The target is a bacterial DUF2203 family protein: MSDFQEKKYSIKEAEALIPGLKKDFEEIVELKKKLDDIGFDIVYGTFREGCSPNGTGSLPQDFLDFCGIIENNFHKVGILLRSLDEGIVDFPAKRGKDDVFITWIYPESKINYWYFPEEGYQEKKSIVDF

The starting binder is a nanobody, numbered sequentially along its chain: QVQLVESGGGLVQAGGSLRLSCAASGFAIGPAKTYWYRQAPGKEREWVAAIRSYTGSTEYADSVKGRFTISRDNAKNTVYLQMNSLKPEDTAVYYCYVRFLGDYWGQGTQVTVSA

This is the structural model for those sequences.
Amino acid sequence: MSDFQEKKYSIKEAEALIPGLKKDFEEIVELKKKLDDIGFDIVYGTFREGCSPNGTGSLPQDFLDFCGIIENNFHKVGILLRSLDEGIVDFPAKRGKDDVFITWIYPESKINYWYFPEEGYQEKKSIVDF
Amino acid sequence: QVQLVESGGGLVQAGGSLRLSCAASGFAIGPAKTYWYRQAPGKEREWVAAIRSYTGSTEYADSVKGRFTISRDNAKNTVYLQMNSLKPEDTAVYYCYVRFLGDYWGQGTQVTVSA
Repeated sequence: MSDFQEKKYSIKEAEALIPGLKKDFEEIVELKKKLDDIGFDIVYGTFREGCSPNGTGSLPQDFLDFCGIIENNFHKVGILLRSLDEGIVDFPAKRGKDDVFITWIYPESKINYWYFPEEGYQEKKSIVDF
Repeated sequence: QVQLVESGGGLVQAGGSLRLSCAASGFAIGPAKTYWYRQAPGKEREWVAAIRSYTGSTEYADSVKGRFTISRDNAKNTVYLQMNSLKPEDTAVYYCYVRFLGDYWGQGTQVTVSA
């Protein structure tokens, strides 16, 4: 499956983004904590039972801020935040002719993994074999 | 668990309209980018439209511009494809695809356009 806005990253390009991604991920975690405190599930985009405030139709500002980070720092630049809990970030890349993901895992300082999309993240391989 | 369920497909005469829905559960569509794809018999799956739910920004394949409209309702966690001026060549199984914390496909809904 192709994304119509595909950018392919080299390892070097992706590693240059790591300092900013660390900050982005830490902000996301903080927003999640704030949302959890008011009973709002950031993944489901809804309040848990019994937690909803009186009004309807408005989403919490912290959730809108989270959406902004996802759009501006991930989707628009072709980067995929895969896991909030584990801090997994995928970059579309090429290995020869093959479309692959190279993977950064918070808080590592380098890209250490890659994998074929069809095999999935659990089958990730060492970047040494890239 | 993440699930995407398409609905609204069916049989329609050429020139008619259908509205497809993609209802998401297990995640919020607000931070997500949602796509519609279609696959006609004997052909490869092709992209139709996309929406970035946060901004509402939309994009369309040339073959459907001016006839199809993608939209979303973040409160209902649902993305829609309004298909107008349907042609027999629009006949396909239509799939919803979402990119957010993973890559997820729906099961598809059949659209058949008769002459």

All structures and outcomes described here are computed predictions, not measurements.

## Candidate 1: position 33

For p.Lys33Arg, in CDR1, the predicted outcome is a gain of affinity over the starting design. The binder's Lys33 only grazes target Phe4 and His75, whereas arginine lies against target Glu71 and forms a salt bridge with it.

The binder also shifts. Its Ser53 meets target Glu71 and its Arg99 meets target His75, while its Arg52 comes close to the like charge of target Lys76. Binder Pro31 loses contact with target Phe66 and Ile70, along with its backbone hydrogen bond to His75. The benefit may therefore come from the new placement as well as from the salt bridge. This candidate becomes the incumbent, the design on which further substitutions are made.

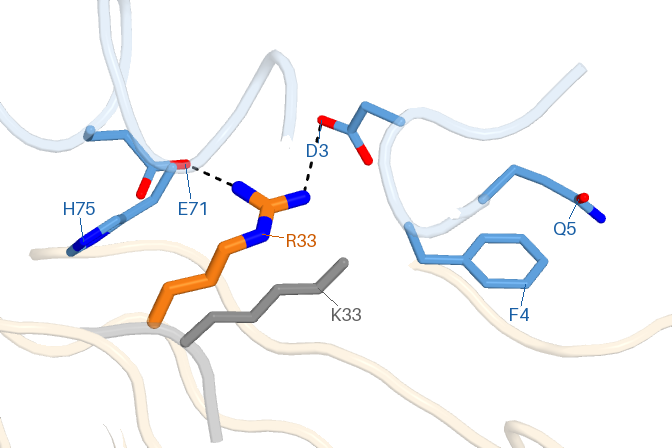
Close-up of p.Lys33Arg, with the old side chain in gray, the new one in orange, and target residues including Phe4, Glu71 and His75 in blue. These views use one predicted model apiece and draw its polar contacts as dashes; the description keeps to bonds found in a majority of the models.

## Candidate 2: position 100

If p.Phe100Ala is made, binding is predicted to be severely compromised. In the incumbent, this CDR3 phenylalanine rests against Phe66 in a target helix. With alanine, the binder cannot be placed on the target with confidence, so its new contacts are unknown. A methyl group probably cannot replace the nonpolar surface that one aromatic ring offers another. The incumbent stays.

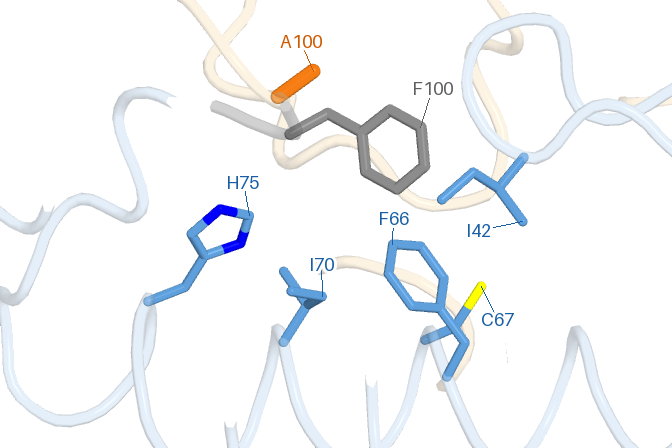
The p.Phe100Ala site with target Ile42, Phe66 and Ile70.

## Candidate 3: positions 52 and 99

The predicted affinity of p.Arg52Met+p.Arg99Phe shows a steep decline from the incumbent. Binder Arg52, in CDR2, forms a salt bridge with target Glu71 but also lies against the positively charged Lys76. Binder Arg99, in CDR3, pairs with target Glu6, donates a hydrogen bond to the backbone of target His75, and touches both that histidine and target Leu80.

The candidate has no reliable bound structure. Removing both salt bridges is a plausible cause, but the loss cannot be assigned to either substitution alone. The pair is discarded.

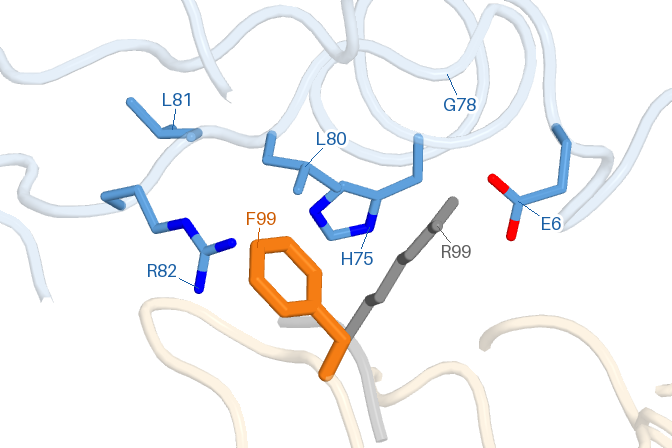
The p.Arg99Phe site with target Glu6, His75 and Leu80.

## Candidate 4: position 54

The binder with p.Tyr54Lys is expected to bind far less avidly than the incumbent. Its Tyr54, in CDR2, covers a largely nonpolar patch made of target Leu59, Phe63, Leu64 and Cys67. No dependable placement emerges for the lysine variant. Exchanging a broad ring for a flexible, charged chain probably leaves this patch poorly covered, and tyrosine is retained.

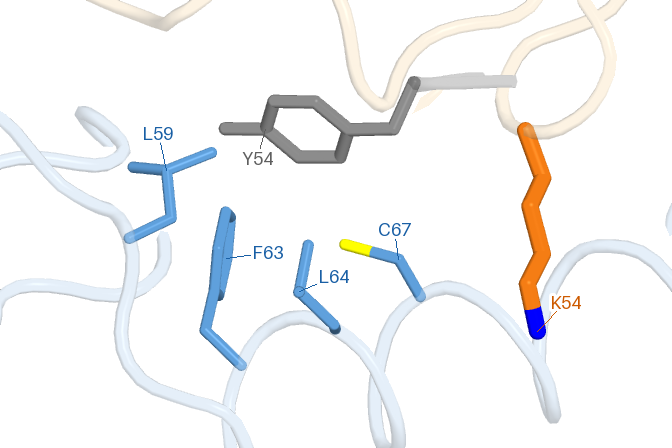
The p.Tyr54Lys site with target Leu59, Phe63, Leu64 and Cys67.

## Candidate 5: position 53

With p.Ser53Lys, the binder is a much weaker predicted hit than the incumbent. Ser53 of its CDR2 sits against target Glu71. Although lysine could in principle pair with that glutamate, the way this candidate meets the target remains uncertain. The position may lack room for a long side chain, in which case an opposite charge nearby would be little help. Serine stays.

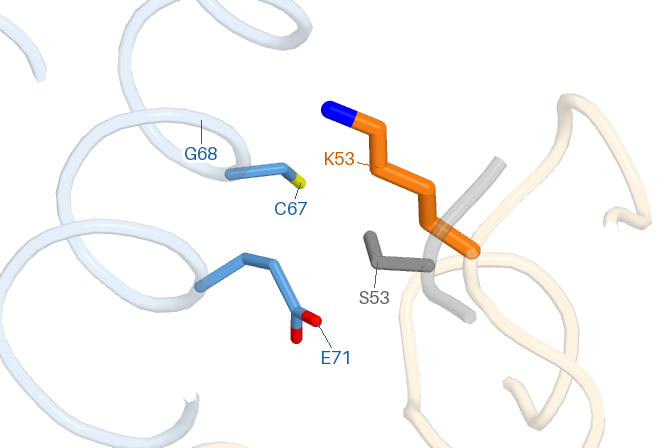
The p.Ser53Lys site with target Cys67, Gly68 and Glu71.

## Candidate 6: position 100

Built from the incumbent, the p.Phe100Glu variant is computed to be by far the weaker binder. It removes the ring that meets target Phe66 and, like the alanine variant, yields no trustworthy complex. A carboxylate is costly to bury against a nonpolar surface, but the feature common to both substitutions is the missing ring, which suggests that aromatic packing matters here. The incumbent is unchanged.

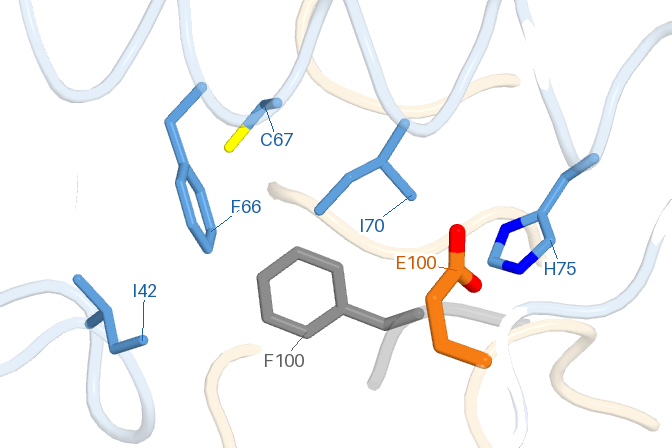
The p.Phe100Glu variant laid onto the incumbent's pose, with target Ile42, Phe66 and Ile70.

## Candidate 7: positions 52 and 100

For p.Arg52Met+p.Phe100Tyr, the predicted outcome is a gain of affinity. Binder Met52 lies against target Glu71, giving up the arginine's salt bridge but also its unfavorable closeness to target Lys76. Binder Tyr100 preserves the ring contact with target Phe66 and adds a hydrogen bond to the backbone of target Ile42.

Relief of repulsion and the added bond could each contribute, and their effects cannot be separated. Methionine is evidently acceptable in this setting, which casts suspicion on p.Arg99Phe in candidate 3. Both substitutions pass into the new incumbent.

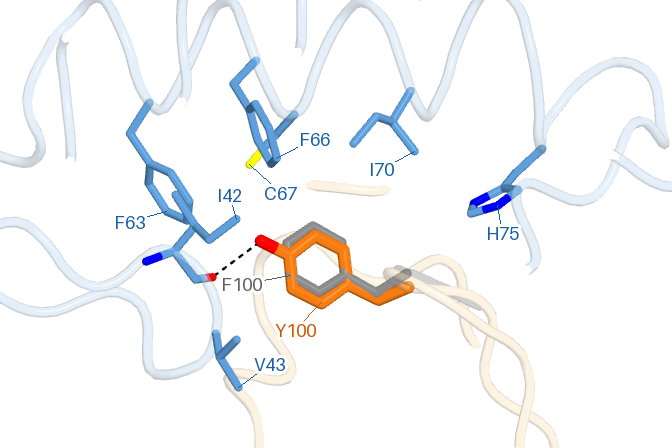
The p.Phe100Tyr site with target Ile42, Val43 and Phe66.

## Candidate 8: position 33

If p.Arg33Lys is made, restoring the starting residue, binding is predicted to be greatly improved. The binder gives up the salt bridge from Arg33 to target Glu71, and Lys33 instead settles against target His75 and makes a backbone hydrogen bond to it. Binder Pro31 regains its own bond to that histidine, and Met52 extends its contact to target His75 and Lys76. In exchange, binder Tyr54 leaves target Leu59 and Phe63, and binder Arg99 no longer rests on His75.

Arginine is preferred in candidate 1 and lysine here, so the preference depends on the rest of the binder. With Met52 and Tyr100 present, lysine may allow a better fit around target His75. This candidate becomes the incumbent.

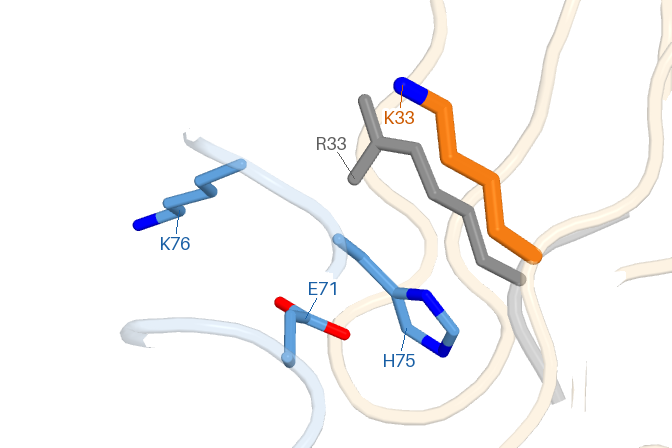
The p.Arg33Lys site with target Glu71, His75 and Lys76.

## Candidate 9: position 52

The computed affinity of p.Met52Asn shows a decline from the incumbent. Methionine spans target Glu71, His75 and Lys76, whereas the shorter asparagine reaches only Glu71, to which it forms a hydrogen bond. The backbone bonds from binder Lys33 to target His75 and from binder Thr55 to target Glu71 disappear, as does the packing of binder Tyr54 against target Leu64. The new polar contact apparently does not repay these losses, and methionine stays.

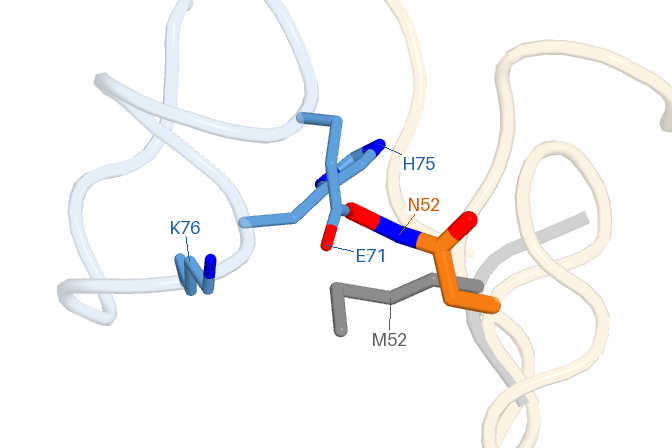
The p.Met52Asn site with target Glu71, His75 and Lys76.

## Candidate 10: position 27

The binder with p.Phe27Asn is expected to bind much less avidly than the incumbent. Phe27, in CDR1, only brushes target Val43 and Tyr44, and asparagine makes fuller contact with Tyr44. However, the whole binder moves. Its Arg99 gains contact with target His75 and its Tyr100 with target Val43, but its Pro31 and Lys33 lose their backbone bonds to His75, and Met52 parts from the same histidine.

The direct contacts of Phe27 do not explain so large an effect. The ring may support the shape of CDR1 from within, and it is retained.

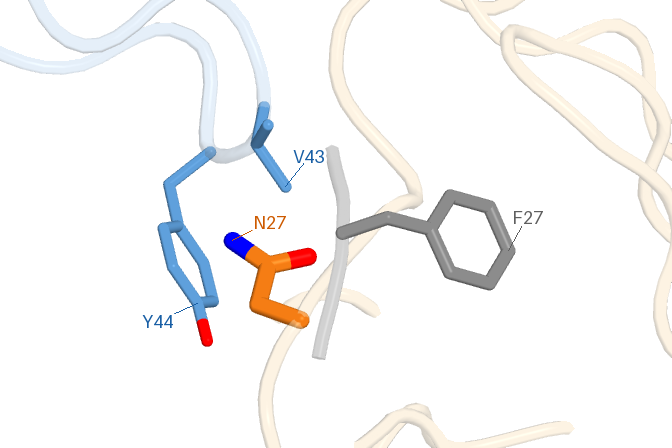
The p.Phe27Asn site with target Val43 and Tyr44.

## Candidate 11: position 101

With p.Leu101Gln, the binder is a far weaker predicted hit than the incumbent. Leu101, in CDR3, lies against Leu81 in a target strand. Glutamine replaces this packing with a backbone-to-backbone hydrogen bond to Leu81 and a bond to the backbone of target Leu84. Elsewhere, binder Pro31 leaves target Phe63, and binder Tyr54 and Tyr100 lose their bonds to target Leu64 and Ile42, respectively. Local hydrogen bonds seem a poor trade for nonpolar contact and the wider fit. Leucine stays.

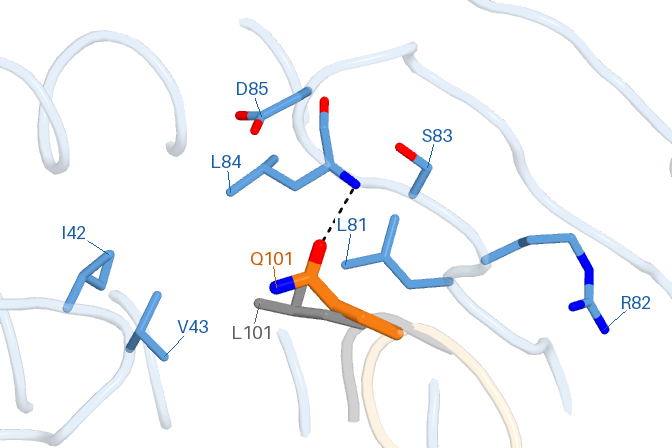
The p.Leu101Gln site with target Leu81, Arg82 and Leu84.

## Candidate 12: position 101

Built from the incumbent, the p.Leu101Phe variant is modelled as the weaker binder. Where leucine meets target Leu81, phenylalanine also reaches Val43, Phe66, Arg82, Ser83 and Leu84, and makes a backbone hydrogen bond to Arg82. Binder Ala28 slips along the target, its backbone bond moving from Val43 to Tyr44 and its packing from Tyr44 to Gly45. Binder Pro31 gains target Phe66, while binder Tyr54 loses its bond to target Leu64. The larger ring probably wins its contacts by displacing its neighbors, and the incumbent stands.

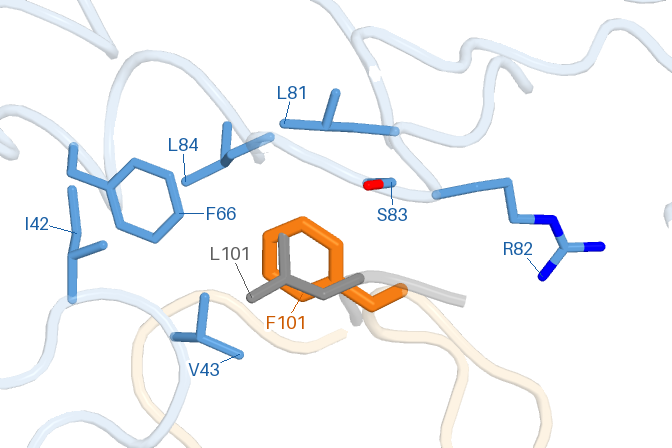
The p.Leu101Phe site with target Val43, Phe66, Leu81 and Arg82.

## Candidate 13: position 28

For p.Ala28Leu, the predicted outcome is a loss of affinity. Like alanine, leucine at this CDR1 position pairs its backbone with that of target Val43 and touches Tyr44, and it also reaches target Gly45. In CDR2, however, binder Tyr54 loses its hydrogen bond to target Leu64 and its packing against Leu64 and Gly68. Extra bulk in one loop may disturb the seating of another. Alanine is kept.

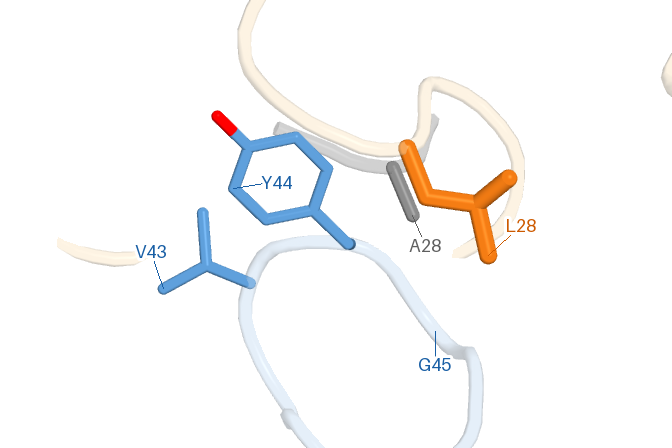
The p.Ala28Leu site with target Val43, Tyr44 and Gly45.

## Candidate 14: position 54

The predicted affinity of p.Tyr54Asn falls below that of the incumbent. Tyrosine lies across target Leu64, Cys67, Gly68 and Glu71 and bonds to the Leu64 backbone. Asparagine touches only Cys67 and Glu71, with hydrogen bonds to both. Binder Ser53 gains a bond to target Glu71 and binder Leu101 meets target Ile42, but binder Lys33 loses its backbone bond to target His75. As with lysine, the likely deficit is the ring's broad coverage of the helix. Tyrosine stays.

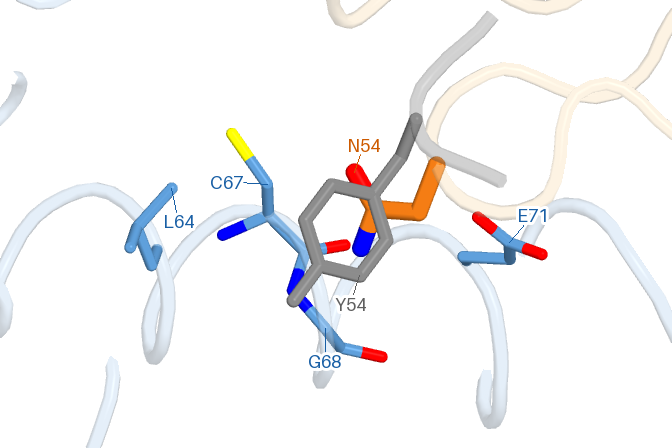
The p.Tyr54Asn site with target Leu64, Cys67, Gly68 and Glu71.

## Candidate 15: positions 31 and 99

If p.Pro31Lys+p.Arg99Lys is made, binding is expected to be badly compromised. In the incumbent, Pro31 of CDR1 touches target Phe63 and Cys67 and makes a backbone bond to His75, while binder Arg99 pairs with target Glu6 and rests on Leu80. The candidate cannot be positioned reliably. Lys31 would bring charge and flexibility to a nonpolar contact, and Lys99 would keep the charge but lose arginine's flat guanidinium group. Either could be responsible, and neither is carried forward.

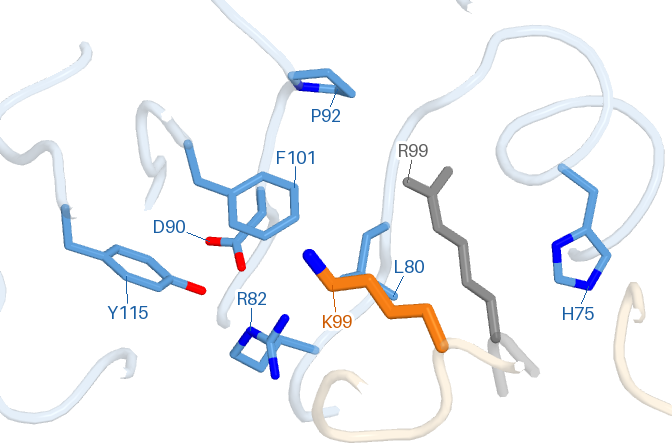
The p.Arg99Lys site, with the variant laid onto the incumbent's pose, beside target His75, Leu80 and Arg82.

## What the target asks of a binder

The best design overall is candidate 8: QVQLVESGGGLVQAGGSLRLSCAASGFAIGPAKTYWYRQAPGKEREWVAAIMSYTGSTEYADSVKGRFTISRDNAKNTVYLQMNSLKPEDTAVYYCYVRYLGDYWGQGTQVTVSA

It differs from the start only by p.Arg52Met+p.Phe100Tyr, has a confidently modelled interface, and is predicted to bind far better.

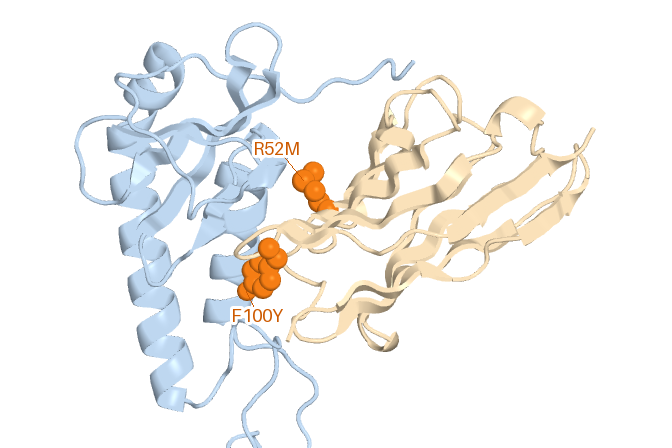
The whole final complex, with the target in pale blue, the binder in pale orange, and the side chains changed by p.Arg52Met+p.Phe100Tyr as orange spheres.

The predictions favor aromatic rings against the target's helical surface: binder Tyr54 over target Leu64 and Cys67, and binder Tyr100 against target Phe66, each also bonding to target backbone. Around target Glu71, His75 and Lys76, they favor a long, uncharged Met52 together with Lys33 in the binder. At the target strand, they favor a medium-sized aliphatic Leu101 against target Leu81. Binder Arg99 and Asp103 supply salt bridges to target Glu6 and Arg82, although neither is tested alone.

The predictions also favor keeping binder Ala28 and Ser53 small and retaining Phe27 despite its scant contact. They disfavor removing the rings at binder positions 54 and 100, placing lysine at 53 or 54, and making 101 polar or bulkier. Added contacts at one position tend not to pay when they unsettle the hydrogen bonds to target Ile42, Leu64 and His75.